# Shaping a nanobody against a Stappia HdeA/HdeB family protein

The target is an HdeA/HdeB family protein from Stappia: MICRTMIAAATGLVLSASSLLAMPDASTMKRLETVAFYIGAIDHCRIDVETDRLEAYFLKYDALEPVTWGAVERAMSQGAFIRHQPGSSHCGLVERIMRAEGIID

The starting nanobody, numbered sequentially along its chain, is: EVQLVESGGGLVQPGRSLTLSCAASGSKDLFLYMGWYRQAPGKQRELVAAIRLKITEYADSVKGRFTISRDNAKNSIYLQMNSLRPEDTALYYCARRPISNPDYLYWGQGTQVTVSS

Modelled complex:
């Protein structure tokens, strides 16, 4: 406690140690945001994705931390904003990325 | 259109337990946020418990008494309610947020829980 929140004065409270310790590094964050953008299109592209696989993907990349998850949700919302037709070149790319990332087979 | 169907409500005495269930059907939408809300007469709807990935969140008034869980294979979530009190009396709603529109919640019709002597 050492933890001192004292150190925490830096903010502690608001910038809890768990937030800092749980955050993915920059390259992982860029990957998460990029993939999350395409995940946002899964439903309107009508790509069949199992919830367990998607959850496992986010857990593998340490997306549990609330600030990180906020960024992921924002990216998914951005990717869902412009709806593409199933079968379009964009939805084909979404499917290829889901497969490359191991979210689907 | 997704349909959320709650069950498990009823009339029980204080100190007893109930388990609520919520199943989703009618849509292939994916949901990463799911939860239970309640609304007592004359009050605003409030969060009771939520689950997002593996993180659970509880209202302070129910911590230690209520447990949320989910079963993705059955597309269902549950709320185990122990040590029920009269102030837990409310209409309990299942809610889920689709990944395709994270600002939008789907709601069920609710199941009534009444705790009285």
């Amino acid at each position: 406690m050492i933890c001192r929140t004292m150190i925490a004065a830096a903010t502690g409270l608001v910038l809890s140690a768990s937030s800092l310790l749980a955050m993915p590094d920059a390259s992982t964050m860029k990957r998460l945001e990029t993939v999350a953008f395409y995940i946002g299109a899964i439903d309107h592209c009508r790509i069949d994705v199992e919830t367990d696989r998607l959850e496992a993907y986010f857990l593998k990349y340490d997306a549990l931390e609330p600030v990180t998850w906020g960024a992921v949700e924002r990216a998914m919302s951005q990717g869902a904003f412009i709806r593409h037709q199933p079968g379009s070149s964009h939805c084909g790319l979404v499917e290829r990325i889901m497969r490359a990332e191991g979210i689907i087979d | 259109e997704v349909q959320l169907v709650e069950s498990g409500g009823g009339l029980v005495q204080p100190g007893r337990s109930l388990t609520l269930s919520c199943a989703a059907s009618g849509s292939k939408d994916l949901f990463l946020y799911m939860g239970w809300y309640r609304q007592a007469p004359g009050k605003q709807r409030e969060l009771v418990a939520a689950i997002r990935l593996k993180i659970t969140e509880y209202a302070d008034s129910v911590k230690g008494r209520f447990t949320i869980s989910r079963d993705n294979a059955k597309n269902s979530i549950y709320l185990q309610m122990n040590s029920l009190r009269p102030e837990d009396t409310a209409l309990y709603y299942c809610a889920r947020r689709p990944i395709s529109n994270p600002d939008y919640l789907y709601w069920g019709q609710g199941t009534q829980v009444t705790v009285s002597s």

All structures and binding effects here are computed predictions, plausible but never measured.

## CDR1 and CDR3 around the target's Asp43

Round 1 mutates the nanobody's leucine 30 to histidine, in CDR1, and computed binding goes up. Leucine rests against the target's Val49 alone. Histidine also reaches the target's Ile42, Asp43, Thr51 and Leu54, and hydrogen bonds to Asp43 and the backbone of Val49. Its ring, flat but edged with polar nitrogens, seems to suit a site that mixes greasy and polar groups. This design becomes the parent, on which new mutations are made.

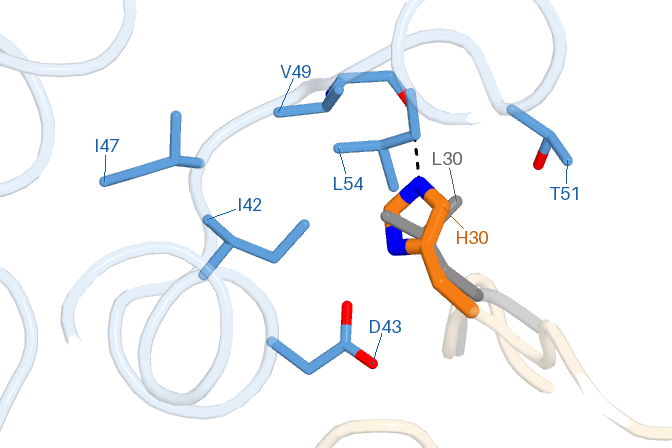
Leucine 30 (gray) to histidine (orange), with the target's Ile42, Asp43, Val49, Thr51 and Leu54 in blue. Throughout, dashed lines are the polar contacts of just the one model drawn; some don't hold up in repeat predictions, and the text doesn't count them.

Round 2 combines histidine 30 to phenylalanine, lysine 54 to arginine in CDR2, and tyrosine 104 to lysine in CDR3. The trio underperforms in silico and is dropped. Phenylalanine keeps some packing but lacks the side-chain hydrogen bonds to the target's Asp43 and Val49. Arg54 adds a salt bridge to the target's Glu55, and position 104 makes no lasting contact either way. The missing hydrogen bonds are a likely cause, though the round does not isolate them.

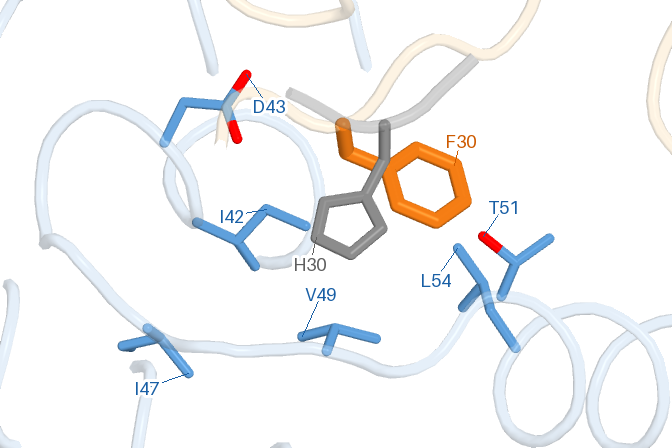
Histidine 30 to phenylalanine, among the target's Ile42, Asp43, Val49, Thr51 and Leu54.

In round 3, serine 100 to glycine in CDR3 is favored by the calculation and joins the parent. Both residues only graze the target's Gly40 and Ala80, so local contacts do not explain the gain. Elsewhere, the nanobody's Arg52 picks up a hydrogen bond to the backbone of the target's Leu64.

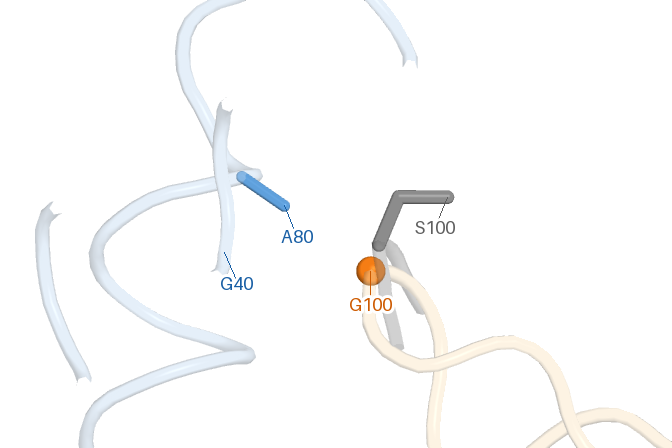
Serine 100 to glycine, near the target's Gly40 and Ala80.

Round 4, lysine 28 to arginine in CDR1, leaves computed binding about level. Lysine just brushes the target's Asp43. Arginine forms a salt bridge with the target's Asp48 but also approaches its Arg46, so attraction and repulsion may cancel. The parent keeps lysine.

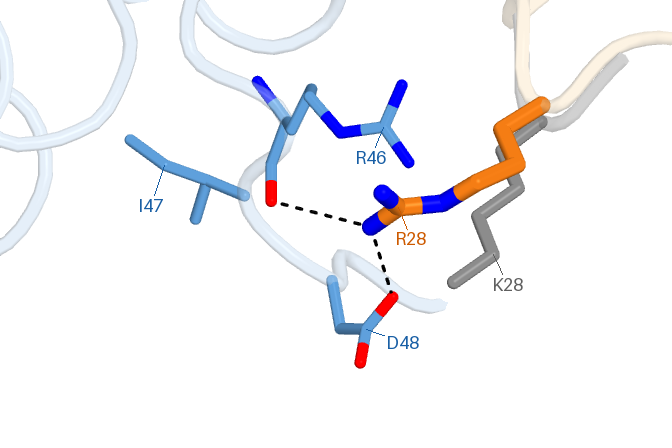
Lysine 28 to arginine, beside the target's Arg46, Ile47 and Asp48.

Round 5 changes isoleucine 99 to tyrosine in CDR3, which is expected to reduce affinity sharply. Isoleucine lies against the target's Ile39, Ile42 and Asp43, and tyrosine trades Ile39 for Gly40 and Met76. Other contacts break, including those from the nanobody's Leu32 and Arg97 to the target's Phe58 and Glu73, respectively. The large ring may unsettle the wider interface, and Ile99 stays.

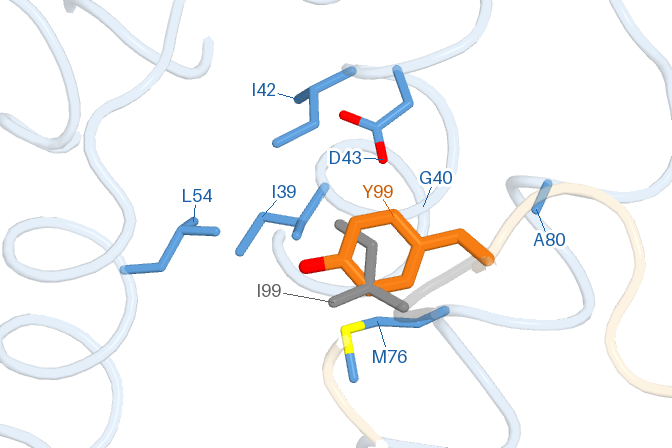
Isoleucine 99 to tyrosine, with the target's Ile39, Gly40, Ile42, Asp43 and Met76.

Aspartate 103 to asparagine, in round 6, makes no clear difference in silico and is not kept. Neither side chain at this CDR3 position holds a contact with the target, which probably explains why removing the charge matters so little.

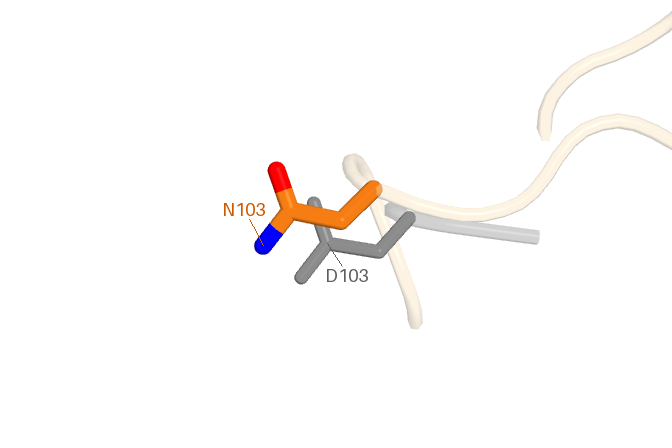
Aspartate 103 to asparagine, with no target residue near enough to draw.

Round 7 takes histidine 30 to serine, and computed binding falls steeply. Serine still hydrogen bonds to the target's Asp43, but it loses the bond to Val49's backbone and the packing against Ile42, Val49, Thr51 and Leu54. Bonding to Asp43 is apparently not enough without the ring to fill the site. Histidine remains.

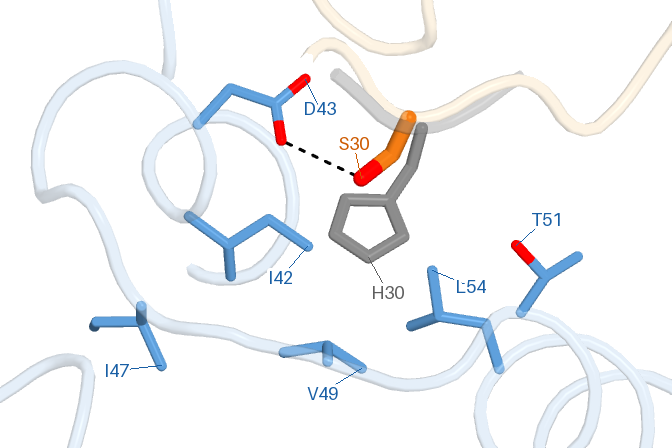
Histidine 30 to serine, among the target's Ile42, Asp43, Val49, Thr51 and Leu54.

Round 8 brings together aspartate 29 to leucine, histidine 30 to proline and isoleucine 99 to proline. The set is strongly disfavored by the calculation and is discarded. The nanobody shifts on the target: position 29 moves from the target's Asp43 to Ile42, Pro30 merely skims Thr51, and Pro99 leaves the Ile39 patch for Ala80. Both loops give up their old holds, so no single mutation can take the blame.

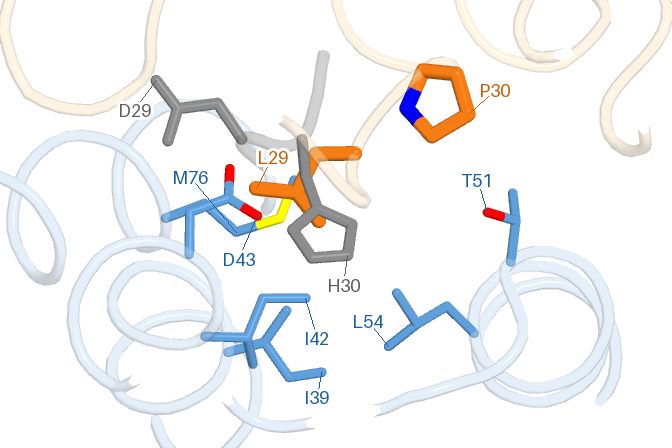
Histidine 30 to proline and aspartate 29 to leucine near the target's Ile42, Asp43 and Thr51, with the old nanobody overlaid on the new pose.

In round 9, isoleucine 99 to tryptophan is predicted to impair binding severely, and the parent stands. Tryptophan keeps the target's Ile39 and Ile42 and exchanges Asp43 for Leu54 and Met76, which looks like a good hydrophobic match. Yet, as with tyrosine, the nanobody's Leu32 loses the target's Phe58 and its Arg52 loses the bond to Leu64. Extra bulk here seems to cost contacts farther away.

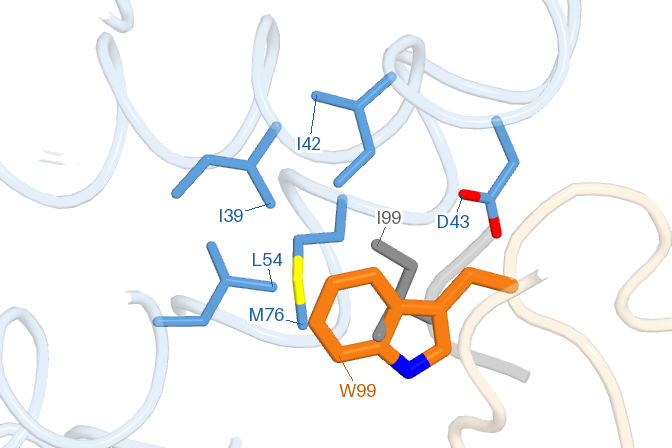
Isoleucine 99 to tryptophan, with the target's Ile39, Ile42, Asp43, Leu54 and Met76.

## Across the interface, from the target's Leu59 to its Ile42

Round 10 mutates lysine 54 to tryptophan in CDR2, and computed binding goes down. Lysine leans on the target's Leu59, while tryptophan covers Leu64 too. The nanobody's Arg52 and Ile55 both lose their contacts with Leu64, suggesting that the ring displaces useful neighbors. The mutation is set aside.

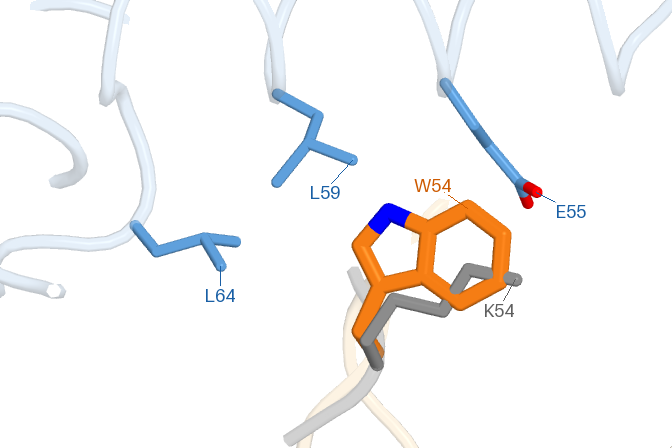
Lysine 54 to tryptophan, beside the target's Glu55, Leu59 and Leu64.

Round 11 tries aspartate 29 to leucine, histidine 30 to proline and glycine 100 to serine. This design underperforms badly in silico and goes no further. Leu29 and Ser100 make only glancing contacts, and Pro30 retains just the target's Thr51, with none of histidine's hydrogen bonds. Residues from earlier predicted gains are removed together, so their shares of the loss are unclear.

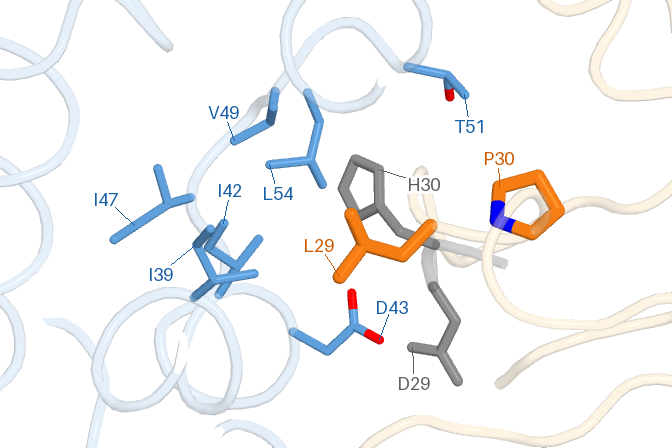
Histidine 30 to proline and aspartate 29 to leucine, with the target's Ile39, Ile42, Asp43, Val49 and Thr51.

Round 12 makes histidine 30 to proline alone, which is expected to reduce affinity greatly. Proline preserves the packing against the target's Ile42, Val49, Thr51 and Leu54, but the hydrogen bonds to Asp43 and Val49 vanish. It has neither a backbone NH nor a polar side chain to donate them. Read alongside serine, this suggests that position 30 needs packing and hydrogen bonding together. The parent keeps histidine.

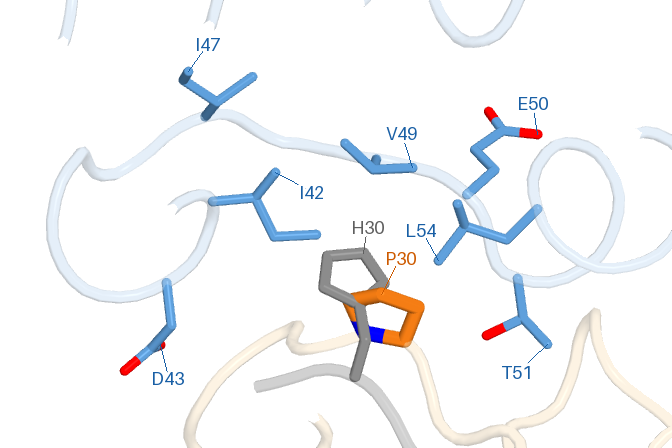
Histidine 30 to proline, among the target's Ile42, Asp43, Val49, Thr51 and Leu54.

## CDR2, its neighboring loops and the target's Glu55

Round 13 changes leucine 53 to tyrosine, isoleucine 55 to methionine and isoleucine 99 to leucine. Computed binding drops far below the parent's, and none is kept. Tyr53 adds hydrogen bonds to the target's backbone at Glu55 and Leu59, position 55 moves from the target's Leu64 to Trp69, and Leu99 swaps Asp43 for Met76. Meanwhile, the nanobody's Arg52 leaves the target's Leu64 and Trp69 for a salt bridge with Glu73. That rearrangement may outweigh the new bonds, but the mutations' effects cannot be separated.

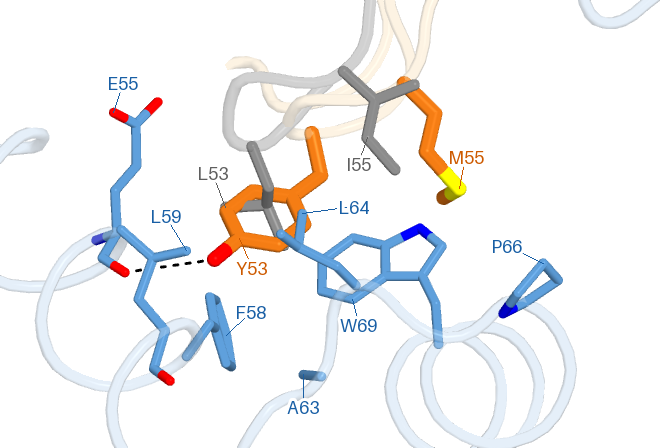
Leucine 53 to tyrosine and isoleucine 55 to methionine, with the target's Glu55, Phe58, Leu59, Leu64 and Trp69.

Lysine 54 to glycine, in round 14, is predicted to improve binding and is carried forward. The side-chain contact with the target's Leu59 gives way to a hydrogen bond from the nanobody's backbone to the target's Glu55, and the neighboring Leu53 takes over Leu59. Having no side chain may let the loop bring its backbone within reach of the carboxylate.

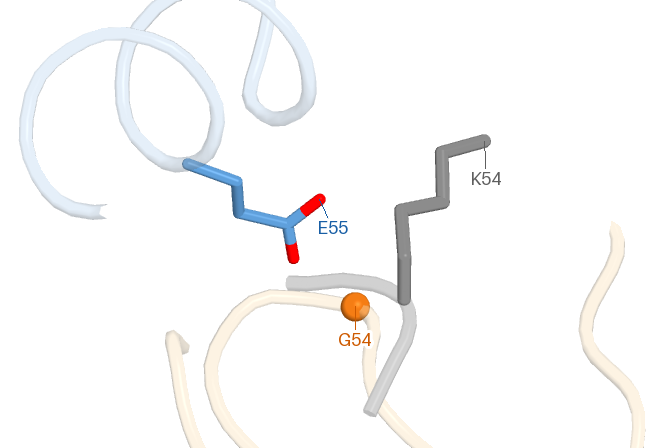
Lysine 54 to glycine beside the target's Glu55, with the old nanobody overlaid on the new pose.

Round 15 combines aspartate 29 to arginine, leucine 53 to glycine and proline 102 to methionine. The result outperforms the parent in silico and replaces it. In CDR1, Asp29 holds a negative charge close to the target's Asp43, whereas Arg29 forms a salt bridge with it. In CDR3, Met102 keeps proline's contacts with the target's Glu73 and Ser77 and adds Arg74. Gly53 surrenders leucine's broad packing around the target's Phe58, Leu64 and Trp69. The charge reversal is an appealing explanation, but none of these mutations is tested alone.

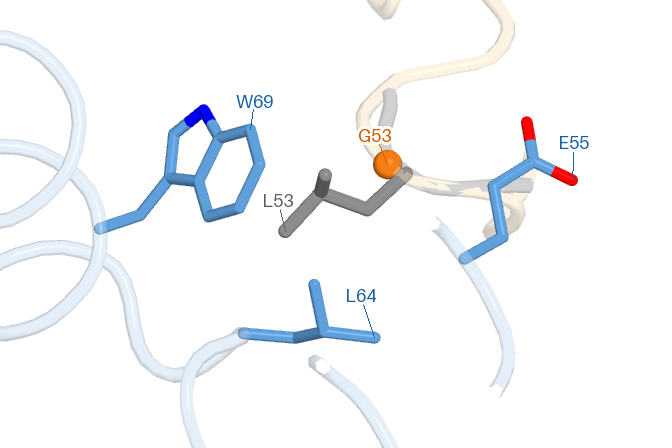
Leucine 53 to glycine near the target's Glu55, Leu64 and Trp69, with the old nanobody overlaid on the new pose.

In round 16, arginine 52 to tyrosine is heavily disfavored by the calculation. Tyrosine still lies against the target's Trp69 but does not reproduce the hydrogen bond to Leu64's backbone. The nanobody's framework Arg70 also loses its salt bridge to the target's Asp52. Arginine stays, its long, flexible side chain apparently better able to pack and donate a hydrogen bond at once.

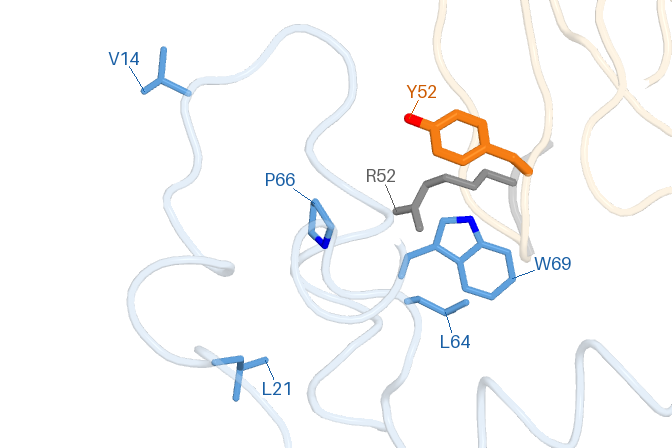
Arginine 52 to tyrosine, with the target's Leu21, Leu64, Pro66 and Trp69.

Round 17, arginine 29 to phenylalanine, sends computed binding sharply down and is rejected. The ring touches the target's Ile42, Asp43, Val49 and Leu54, but the salt bridge to Asp43 is gone and the nanobody sits differently. Added hydrophobic contact seems a poor substitute for the matched charge.

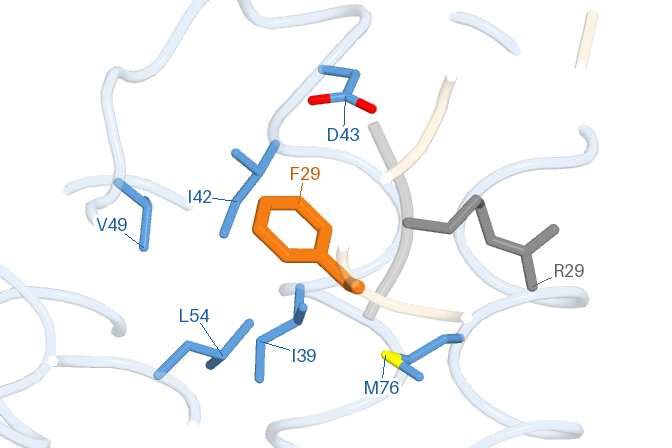
Arginine 29 to phenylalanine near the target's Ile42, Asp43, Val49 and Leu54, with the old nanobody overlaid on the new pose.

Round 18 mutates glycine 54 to histidine, which is predicted to impair binding by a wide margin. Histidine reaches the target's Leu64, but the backbone hydrogen bond to Glu55 disappears. The nanobody's Ile55 and Arg70 also lose the target's Leu21 and Asp52, respectively, as though the loop must move to fit a side chain. Glycine is retained.

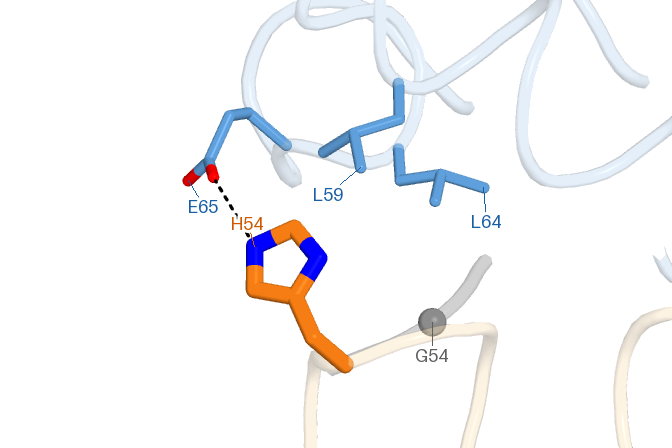
Glycine 54 to histidine near the target's Leu59, Leu64 and Glu65, with the old nanobody overlaid on the new pose.

Round 19 changes glycine 54 to arginine, and the design greatly underperforms in silico. Despite its positive charge, arginine forms no salt bridge with the target's Glu55 here and only brushes Leu59. The backbone bond is lost again, along with the same Ile55 and Arg70 contacts. Room for the backbone seems to matter more than charge, and the parent is unchanged.

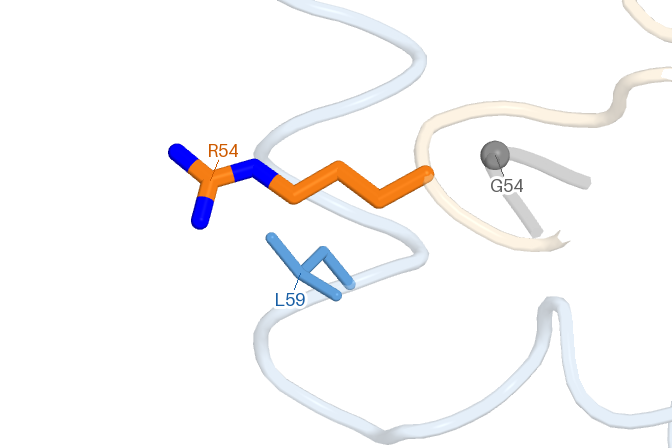
Glycine 54 to arginine beside the target's Leu59, with the old nanobody overlaid on the new pose.

## The whole interface

The best design comes from round 15 and is predicted to bind far better than the start. It carries Arg29, His30, Gly53, Gly54, Gly100 and Met102, and its interface is modelled with confidence.

Its sequence is: EVQLVESGGGLVQPGRSLTLSCAASGSKRHFLYMGWYRQAPGKQRELVAAIRGGITEYADSVKGRFTISRDNAKNSIYLQMNSLRPEDTALYYCARRPIGNMDYLYWGQGTQVTVSS

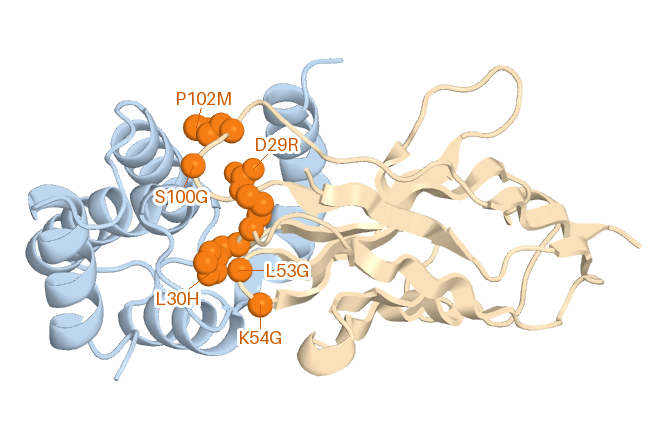
The final complex, with the target in pale blue, the nanobody in pale orange and side chains that differ from the start as orange spheres.

In CDR1, the predictions favor a close chemical match to the target's Asp43 and its surroundings. Position 30 does best with histidine, which both packs against the target's Ile42 and Val49 and hydrogen bonds to Asp43 and the Val49 backbone. Positive residues at 28 and 29 pair with the target's Asp48 and Asp43.

On the hydrophobic surface, the favored design uses medium-sized aliphatic side chains. The nanobody's Leu32 meets the target's Leu54, Phe58, Trp69 and Met76, and its Ile99 meets Ile39, Ile42 and Met76. Glycine is preferred to serine at 100. In CDR2, the calculation favors arginine at 52, bonded to the target's Leu64 backbone, and glycine at 54, bonded to its Glu55.

Around these, the nanobody's Arg70, Asn72 and Arg97 engage the target's acidic Asp52, Glu55 and Glu73, while its Ile55 and Met102 add packing, though none is tested individually.

The predictions argue against aromatic rings at 29, 52 and 99, against larger side chains at 54, and against any replacement at 30 that offers only packing or only hydrogen bonds. On this target, a bigger side chain often gains local contacts while computed binding falls, so each mutation is best judged by what happens across the whole interface.